Side-chain swaps in a minibinder against a chemoreceptor zinc-binding domain

The binder covers a mostly helical surface of a chemoreceptor zinc-binding domain-containing protein from Pseudomonadota, where exposed nonpolar side chains lie among charged groups and beside an acidic loop. All structures and outcomes here are computed, not measured, and real binding may differ.

Target sequence: MGILSWLHRITAGEENVGSATFGAGEENLHGLNMKQAIDAHIAWKARLAAQLSGADSETLEVGVVASDDRCELGKWIHGEGKKRCGHLPEFAELLRNHAQFHLNAGNVLLAAHNDGNEAAVKMLHGPEYRKGSDTVQLSLVRLYAKSRDI

Starting binder, 88 residues: DRERALRKYRRELDRVVRSYARLIEAELAESSDSERSRSARELLRSAFEFFYRIYQKYGLRYRIPLDDPEFNDYVKSALERLLRARRR

Backbone model:
Amino acid sequence: MGILSWLHRITAGEENVGSATFGAGEENLHGLNMKQAIDAHIAWKARLAAQLSGADSETLEVGVVASDDRCELGKWIHGEGKKRCGHLPEFAELLRNHAQFHLNAGNVLLAAHNDGNEAAVKMLHGPEYRKGSDTVQLSLVRLYAKSRDI
Amino acid sequence: DRERALRKYRRELDRVVRSYARLIEAELAESSDSERSRSARELLRSAFEFFYRIYQKYGLRYRIPLDDPEFNDYVKSALERLLRARRR
Repeated sequence: MGILSWLHRITAGEENVGSATFGAGEENLHGLNMKQAIDAHIAWKARLAAQLSGADSETLEVGVVASDDRCELGKWIHGEGKKRCGHLPEFAELLRNHAQFHLNAGNVLLAAHNDGNEAAVKMLHGPEYRKGSDTVQLSLVRLYAKSRDI
Repeated sequence: DRERALRKYRRELDRVVRSYARLIEAELAESSDSERSRSARELLRSAFEFFYRIYQKYGLRYRIPLDDPEFNDYVKSALERLLRARRR
């Protein structure tokens, strides 16, 4: 149905974080397109996998990937999001989880350089990476639930 | 090519330090003092591990020793920024 129904289902143990569904008027949070932000962060796994399969590519730099202020969600968090939602504990949670996700993504690339592509692929498909990706999505939706425009 | 490696190391270190500083600041904004203190210590440990892994990519690979003055200056600057973030 909508994103709040999706959040309730996840909270109740009906796990399916990647299937978040937005109802009419639910995709905007103070100028952020939430679906686009979530889709971009879900897609990071495929972007990193593509980088690893082309081992000689220098498309993604570790420092750029590890930075939490270069993507659209990151720009919003450090700009309008902080201004409008910065007083909420759920905003601090989103900021933490988003920054940690980018650090985890940077570590995948570091593992490729230091330990080899096989180690990096193992990290990318591991539980720590998945948990990081899932918690960004959940944190954003929880913030939306607390900051609903009325 | 040492000079280029150190410049790339510094650039990546600066970006990672900025992210860790924000993470520490966000952690300290929570109300639970004991969880904040433990989480902040774990974040500092994670930051040091990340710095060393960047060193492995650029410094060790290009045979820049751990006692290199420029490498040490970059690490000291990064630590000062993280400690400044923790005091907030």

Binder helix 1 runs from target E61 past D68 and D69 to R96, while helix 2 covers the target from L103 to D115.

Step 1 makes the binder swap L23→D, replacing a helix 1 leucine that rests against target R96. The swap greatly weakens predicted affinity. No reliable binding arrangement emerges, suggesting that this site needs nonpolar packing more than a charge complementary to the arginine.

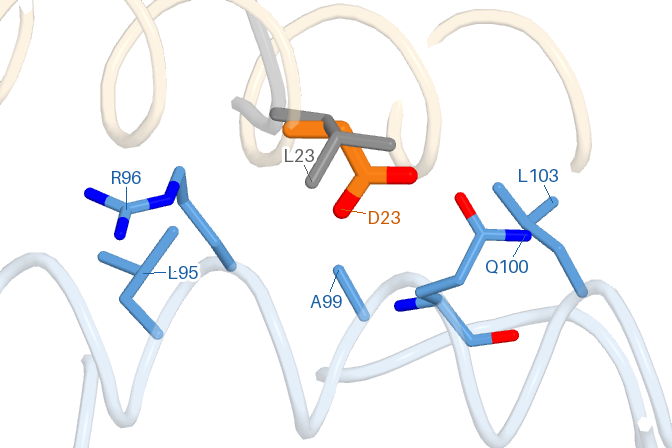
L23→D overlaid on the earlier pose near target R96, A99 and L103, with the old side chain gray, the new one orange and target residues blue. These views use one predicted model apiece and draw its polar contacts as dashes; the text counts only contacts that most of the models share.

Step 2 combines E12→K, R15→Q and R22→V. Binder E12 hydrogen-bonds to the backbone of target V62 and G63, R15 pairs with target E61, and R22 with target D68 and D69. In short, the prediction is much worse. The binder cannot be placed with confidence; lost salt bridges are a plausible cause, but no single swap can be blamed.

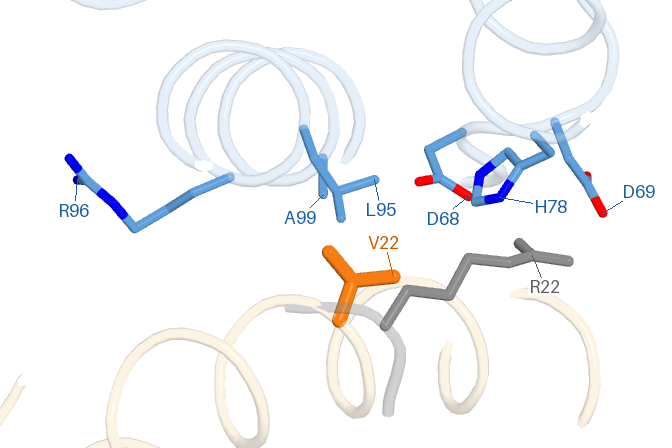
R22→V near target D68, D69 and H78.

Step 3 tries E12→D, shortening the glutamate that touches target V62 and G63 and lies near the like-charged E61. Predicted affinity comes out ahead of the best design so far, and the swap is kept. Aspartate retains the packing and the hydrogen bond to G63, and its shorter reach may ease repulsion from E61.

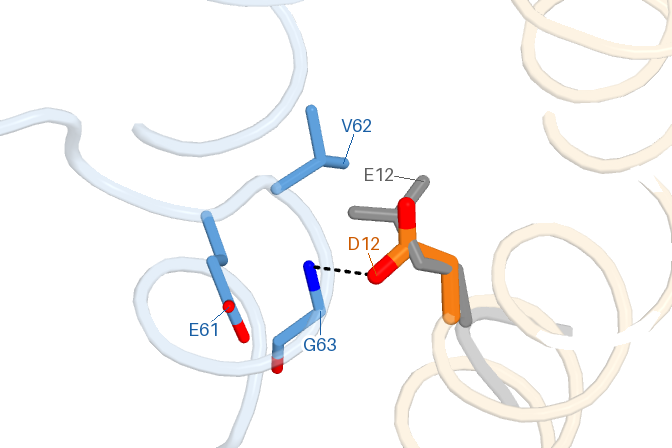
E12→D beside target E61, V62 and G63.

Step 4 makes Y55→G in helix 2, where the tyrosine has no lasting target contact. This sharply lowers expected affinity. The modelled complex becomes uncertain, perhaps because glycine loosens the helix and removes packing within the binder.

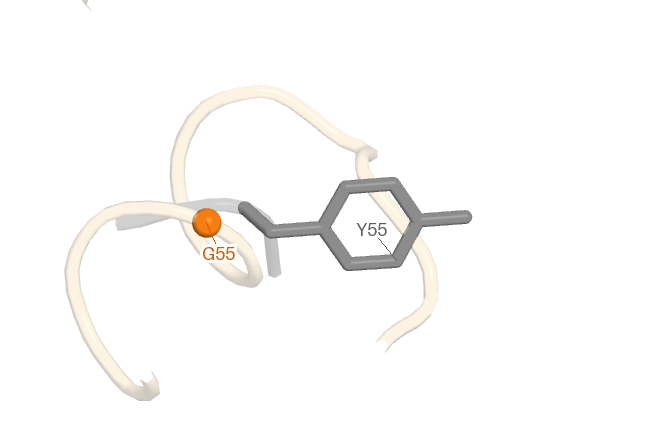
Y55→G, with no target residue close enough to draw.

Step 5 tests D12→I, replacing the aspartate bonded to the backbone of target G63. The computed verdict is far worse. Isoleucine still touches G63, but its side chain cannot hydrogen-bond, which may explain the drop. Binder R15 also loses its salt bridge to target E61, although binder R18 gains one to D69.

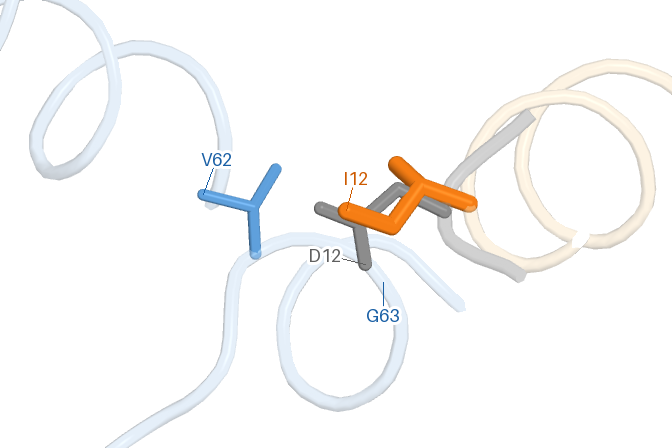
D12→I beside target V62 and G63.

Step 6 makes R53→F in helix 2. The arginine forms a salt bridge with target D115, and its backbone bonds to target N114. In predicted affinity, the variant falls far behind the best design so far. It has no dependable pose, plausibly because a nonpolar ring cannot replace the charge pair.

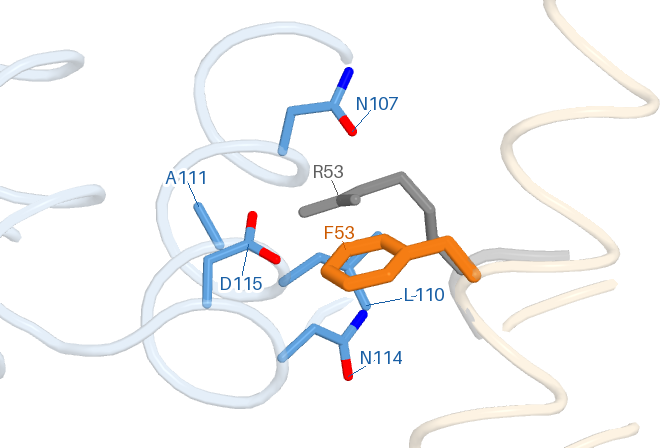
R53→F overlaid on the earlier pose near target L110, N114 and D115.

Step 7 introduces K57→F, where the lysine lies against target V62, L110 and H113. The swap leaves predicted affinity about as it is and is not kept. The ring packs against H113 alone, and the residue's backbone bonds to target N114, possibly offsetting the lost packing. Binder S19 also shifts its hydrogen bonding from target A66 toward D68.

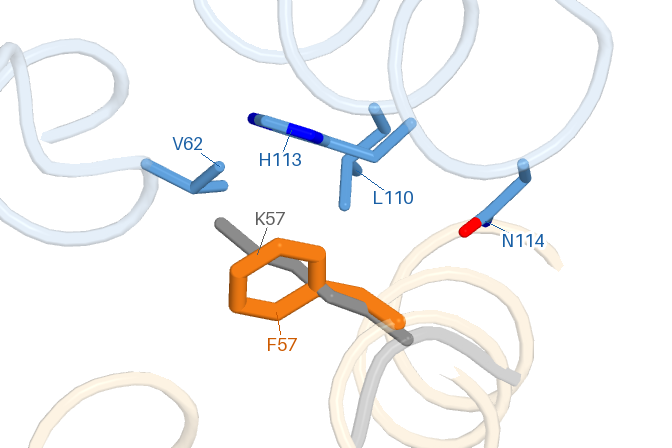
K57→F among target V62, L110, H113 and N114.

Step 8 replaces the same lysine, with the same contacts, by K57→T. Put briefly, modelled binding is much worse. Threonine touches target H113 and hydrogen-bonds to N114, while binder Q56 leaves N114 and binder R53 gains a bond to target N107. A short, branched side chain may cover this patch poorly, though the contacts hardly explain so large a loss.

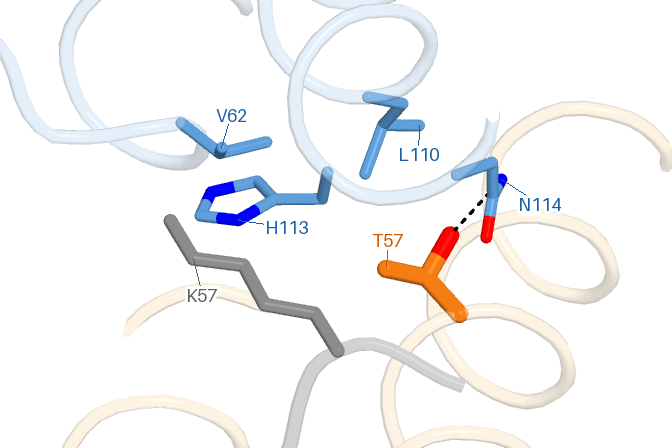
K57→T among target V62, L110, H113 and N114.

Step 9 combines R11→M, Y20→N and F50→Y. Binder R11 pairs with target E61, Y20 touches target L103, and F50 sits on target L103, G106, N107 and L110. Expected affinity comes out far behind the best design so far. No trustworthy complex results; lost charge pairing or packing could contribute, but the swaps are not separated here.

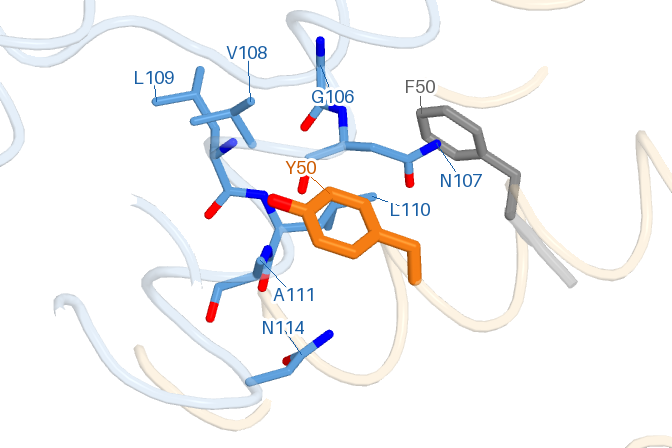
F50→Y overlaid on the earlier pose near target G106, N107 and L110.

Step 10 makes I54→T, changing a helix 2 isoleucine that meets target L110. This weakens predicted affinity considerably. The binder's placement becomes unreliable, suggesting that the smaller, more polar threonine is a poor partner for that leucine.

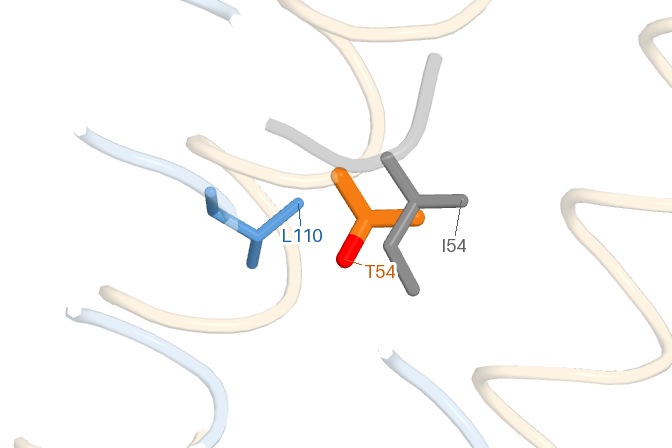
I54→T beside target L110.

Step 11 combines R11→H, S19→N and K57→H. Binder R11 pairs with target E61, S19 bonds to the backbone of target A66 and D68 and touches L103, and K57 meets target V62, L110 and H113. In a word, the prediction is neutral, and none is kept. Binder N19 bonds to the backbone of target A66 and A99, and H57 contacts target H113 and N114. These contacts may compensate for binder positions 11 and 15 both losing their salt bridges to E61.

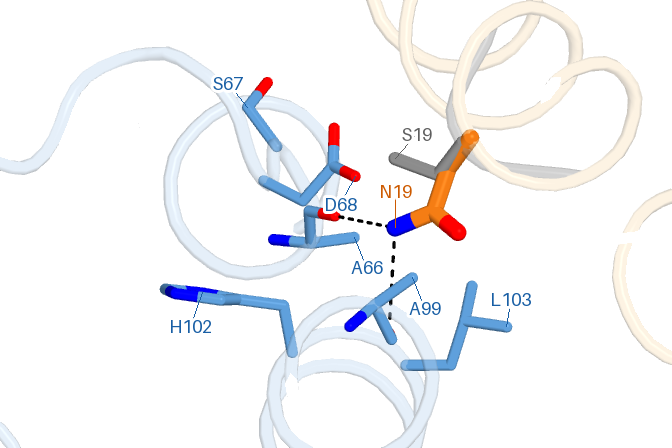
S19→N near target A66, D68, A99 and L103.

Step 12 tests F50→Y alone, at the ring lying across target L103, G106, N107 and L110. Computed affinity moves ahead of the best design so far, and the swap is carried forward. Tyrosine keeps most of the packing and adds hydrogen bonding to the backbone of L103 and N107, the likely source of the gain. The loss in step 9 therefore probably involves the other swaps made there.

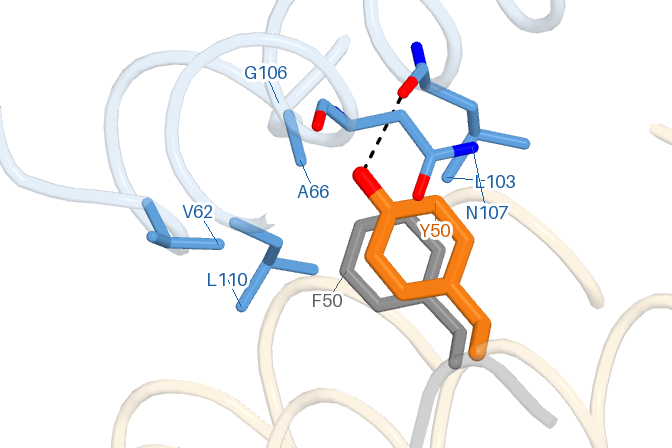
F50→Y near target L103, G106, N107 and L110.

Step 13 tries L23→F, where the leucine now touches target R96 and A99. The swap severely reduces expected affinity. No convincing pose is found, perhaps because the rigid ring is too bulky for this space.

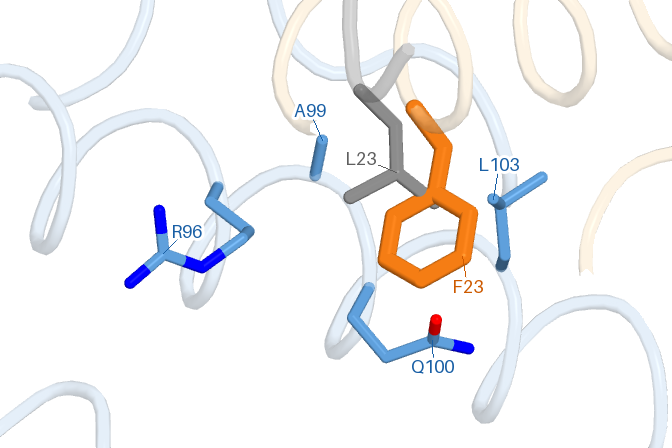
L23→F overlaid on the earlier pose near target R96, A99, Q100 and L103.

Step 14 combines S19→T, L23→M and K57→Y. The serine bonds to the backbone of target A66 and D68, the leucine touches target R96 and A99, and the lysine meets target L110, H113 and N114. The prediction, in a word, is better, and all three are kept. Binder T19 preserves the hydrogen bonds and adds packing against target D68 and A99, M23 reaches target A99, Q100 and L103, and Y57 rests on target H113. Binder R53 and L60 also gain contact with target L110 and N114, respectively. Broader packing may account for the gain, which cannot be assigned to one swap.

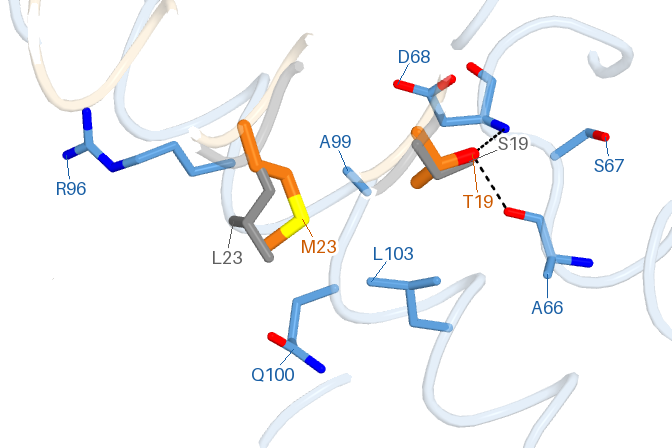
S19→T and L23→M near target A66, D68, A99, Q100 and L103.

Step 15 makes T19→H, replacing the threonine nestled among target A66, D68, A99 and L103. Predicted affinity trails the best design so far by a wide margin. Histidine loses the hydrogen bond to D68 and the contact with A99, and binder R15 and E27 lose contacts too. The ring may be too large to let helix 1 sit closely.

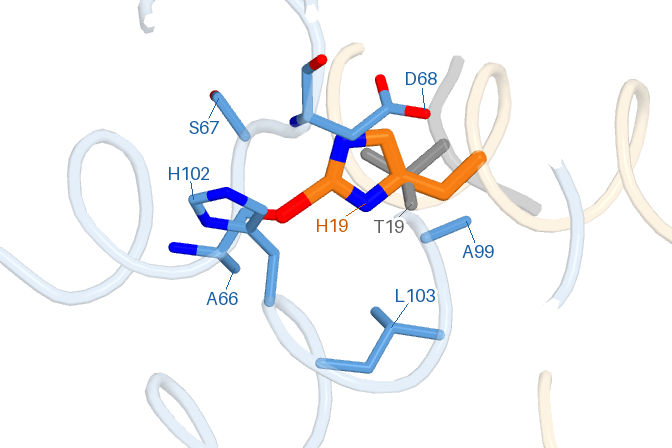
T19→H near target A66, D68, A99 and L103.

Step 16 makes R86→E in helix 3, at an arginine with no persistent target contact. Predicted affinity stays essentially unchanged, and the swap is not kept. Glutamate makes no stable contact either, which probably explains why reversing the charge matters little.

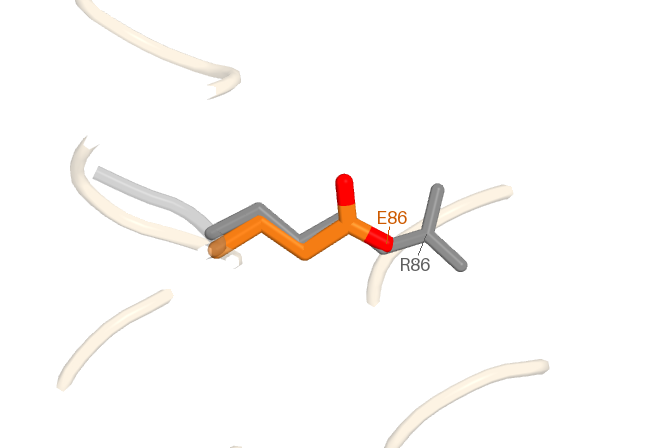
R86→E, with no target residue close enough to draw.

The best design overall comes from step 14 and carries E12→D, S19→T, L23→M, F50→Y and K57→Y. It is predicted to bind far better than the starting design, with a confidently modelled interface.

Final sequence: DRERALRKYRRDLDRVVRTYARMIEAELAESSDSERSRSARELLRSAFEYFYRIYQYYGLRYRIPLDDPEFNDYVKSALERLLRARRR

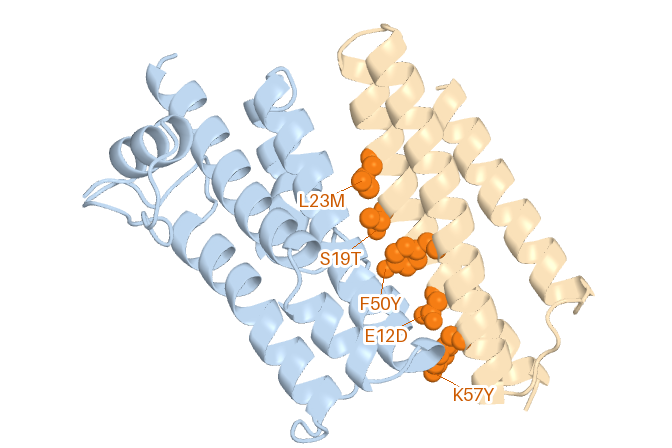
The final complex, with the target pale blue, the binder pale orange and side chains that differ from the start as orange spheres.

The predictions favor a binder that packs closely over target A99, L103 and L110 and hydrogen-bonds to the target backbone. On helix 1, this means aspartate at 12, a compact polar residue such as threonine at 19, and a nonaromatic hydrophobic residue such as methionine or leucine at 23. On helix 2, it means tyrosine at 50, isoleucine at 54, and a long or aromatic side chain at 57. The support for binder T19, M23 and Y57 comes only from their combination.

Salt bridges flank this center in the model: binder R11 and R15 with target E61, R22 with target D68 and D69, E27 and E30 with target R96, and R53 with target D115. Of these binder residues, only R53 is tested alone, and the bridges to E61 appear dispensable in one variant. The predictions disfavor isoleucine at 12, histidine at 19, aspartate or phenylalanine at 23, phenylalanine at 53, and threonine at 54 or 57, as well as glycine at 55, where the tyrosine probably supports the binder's own fold.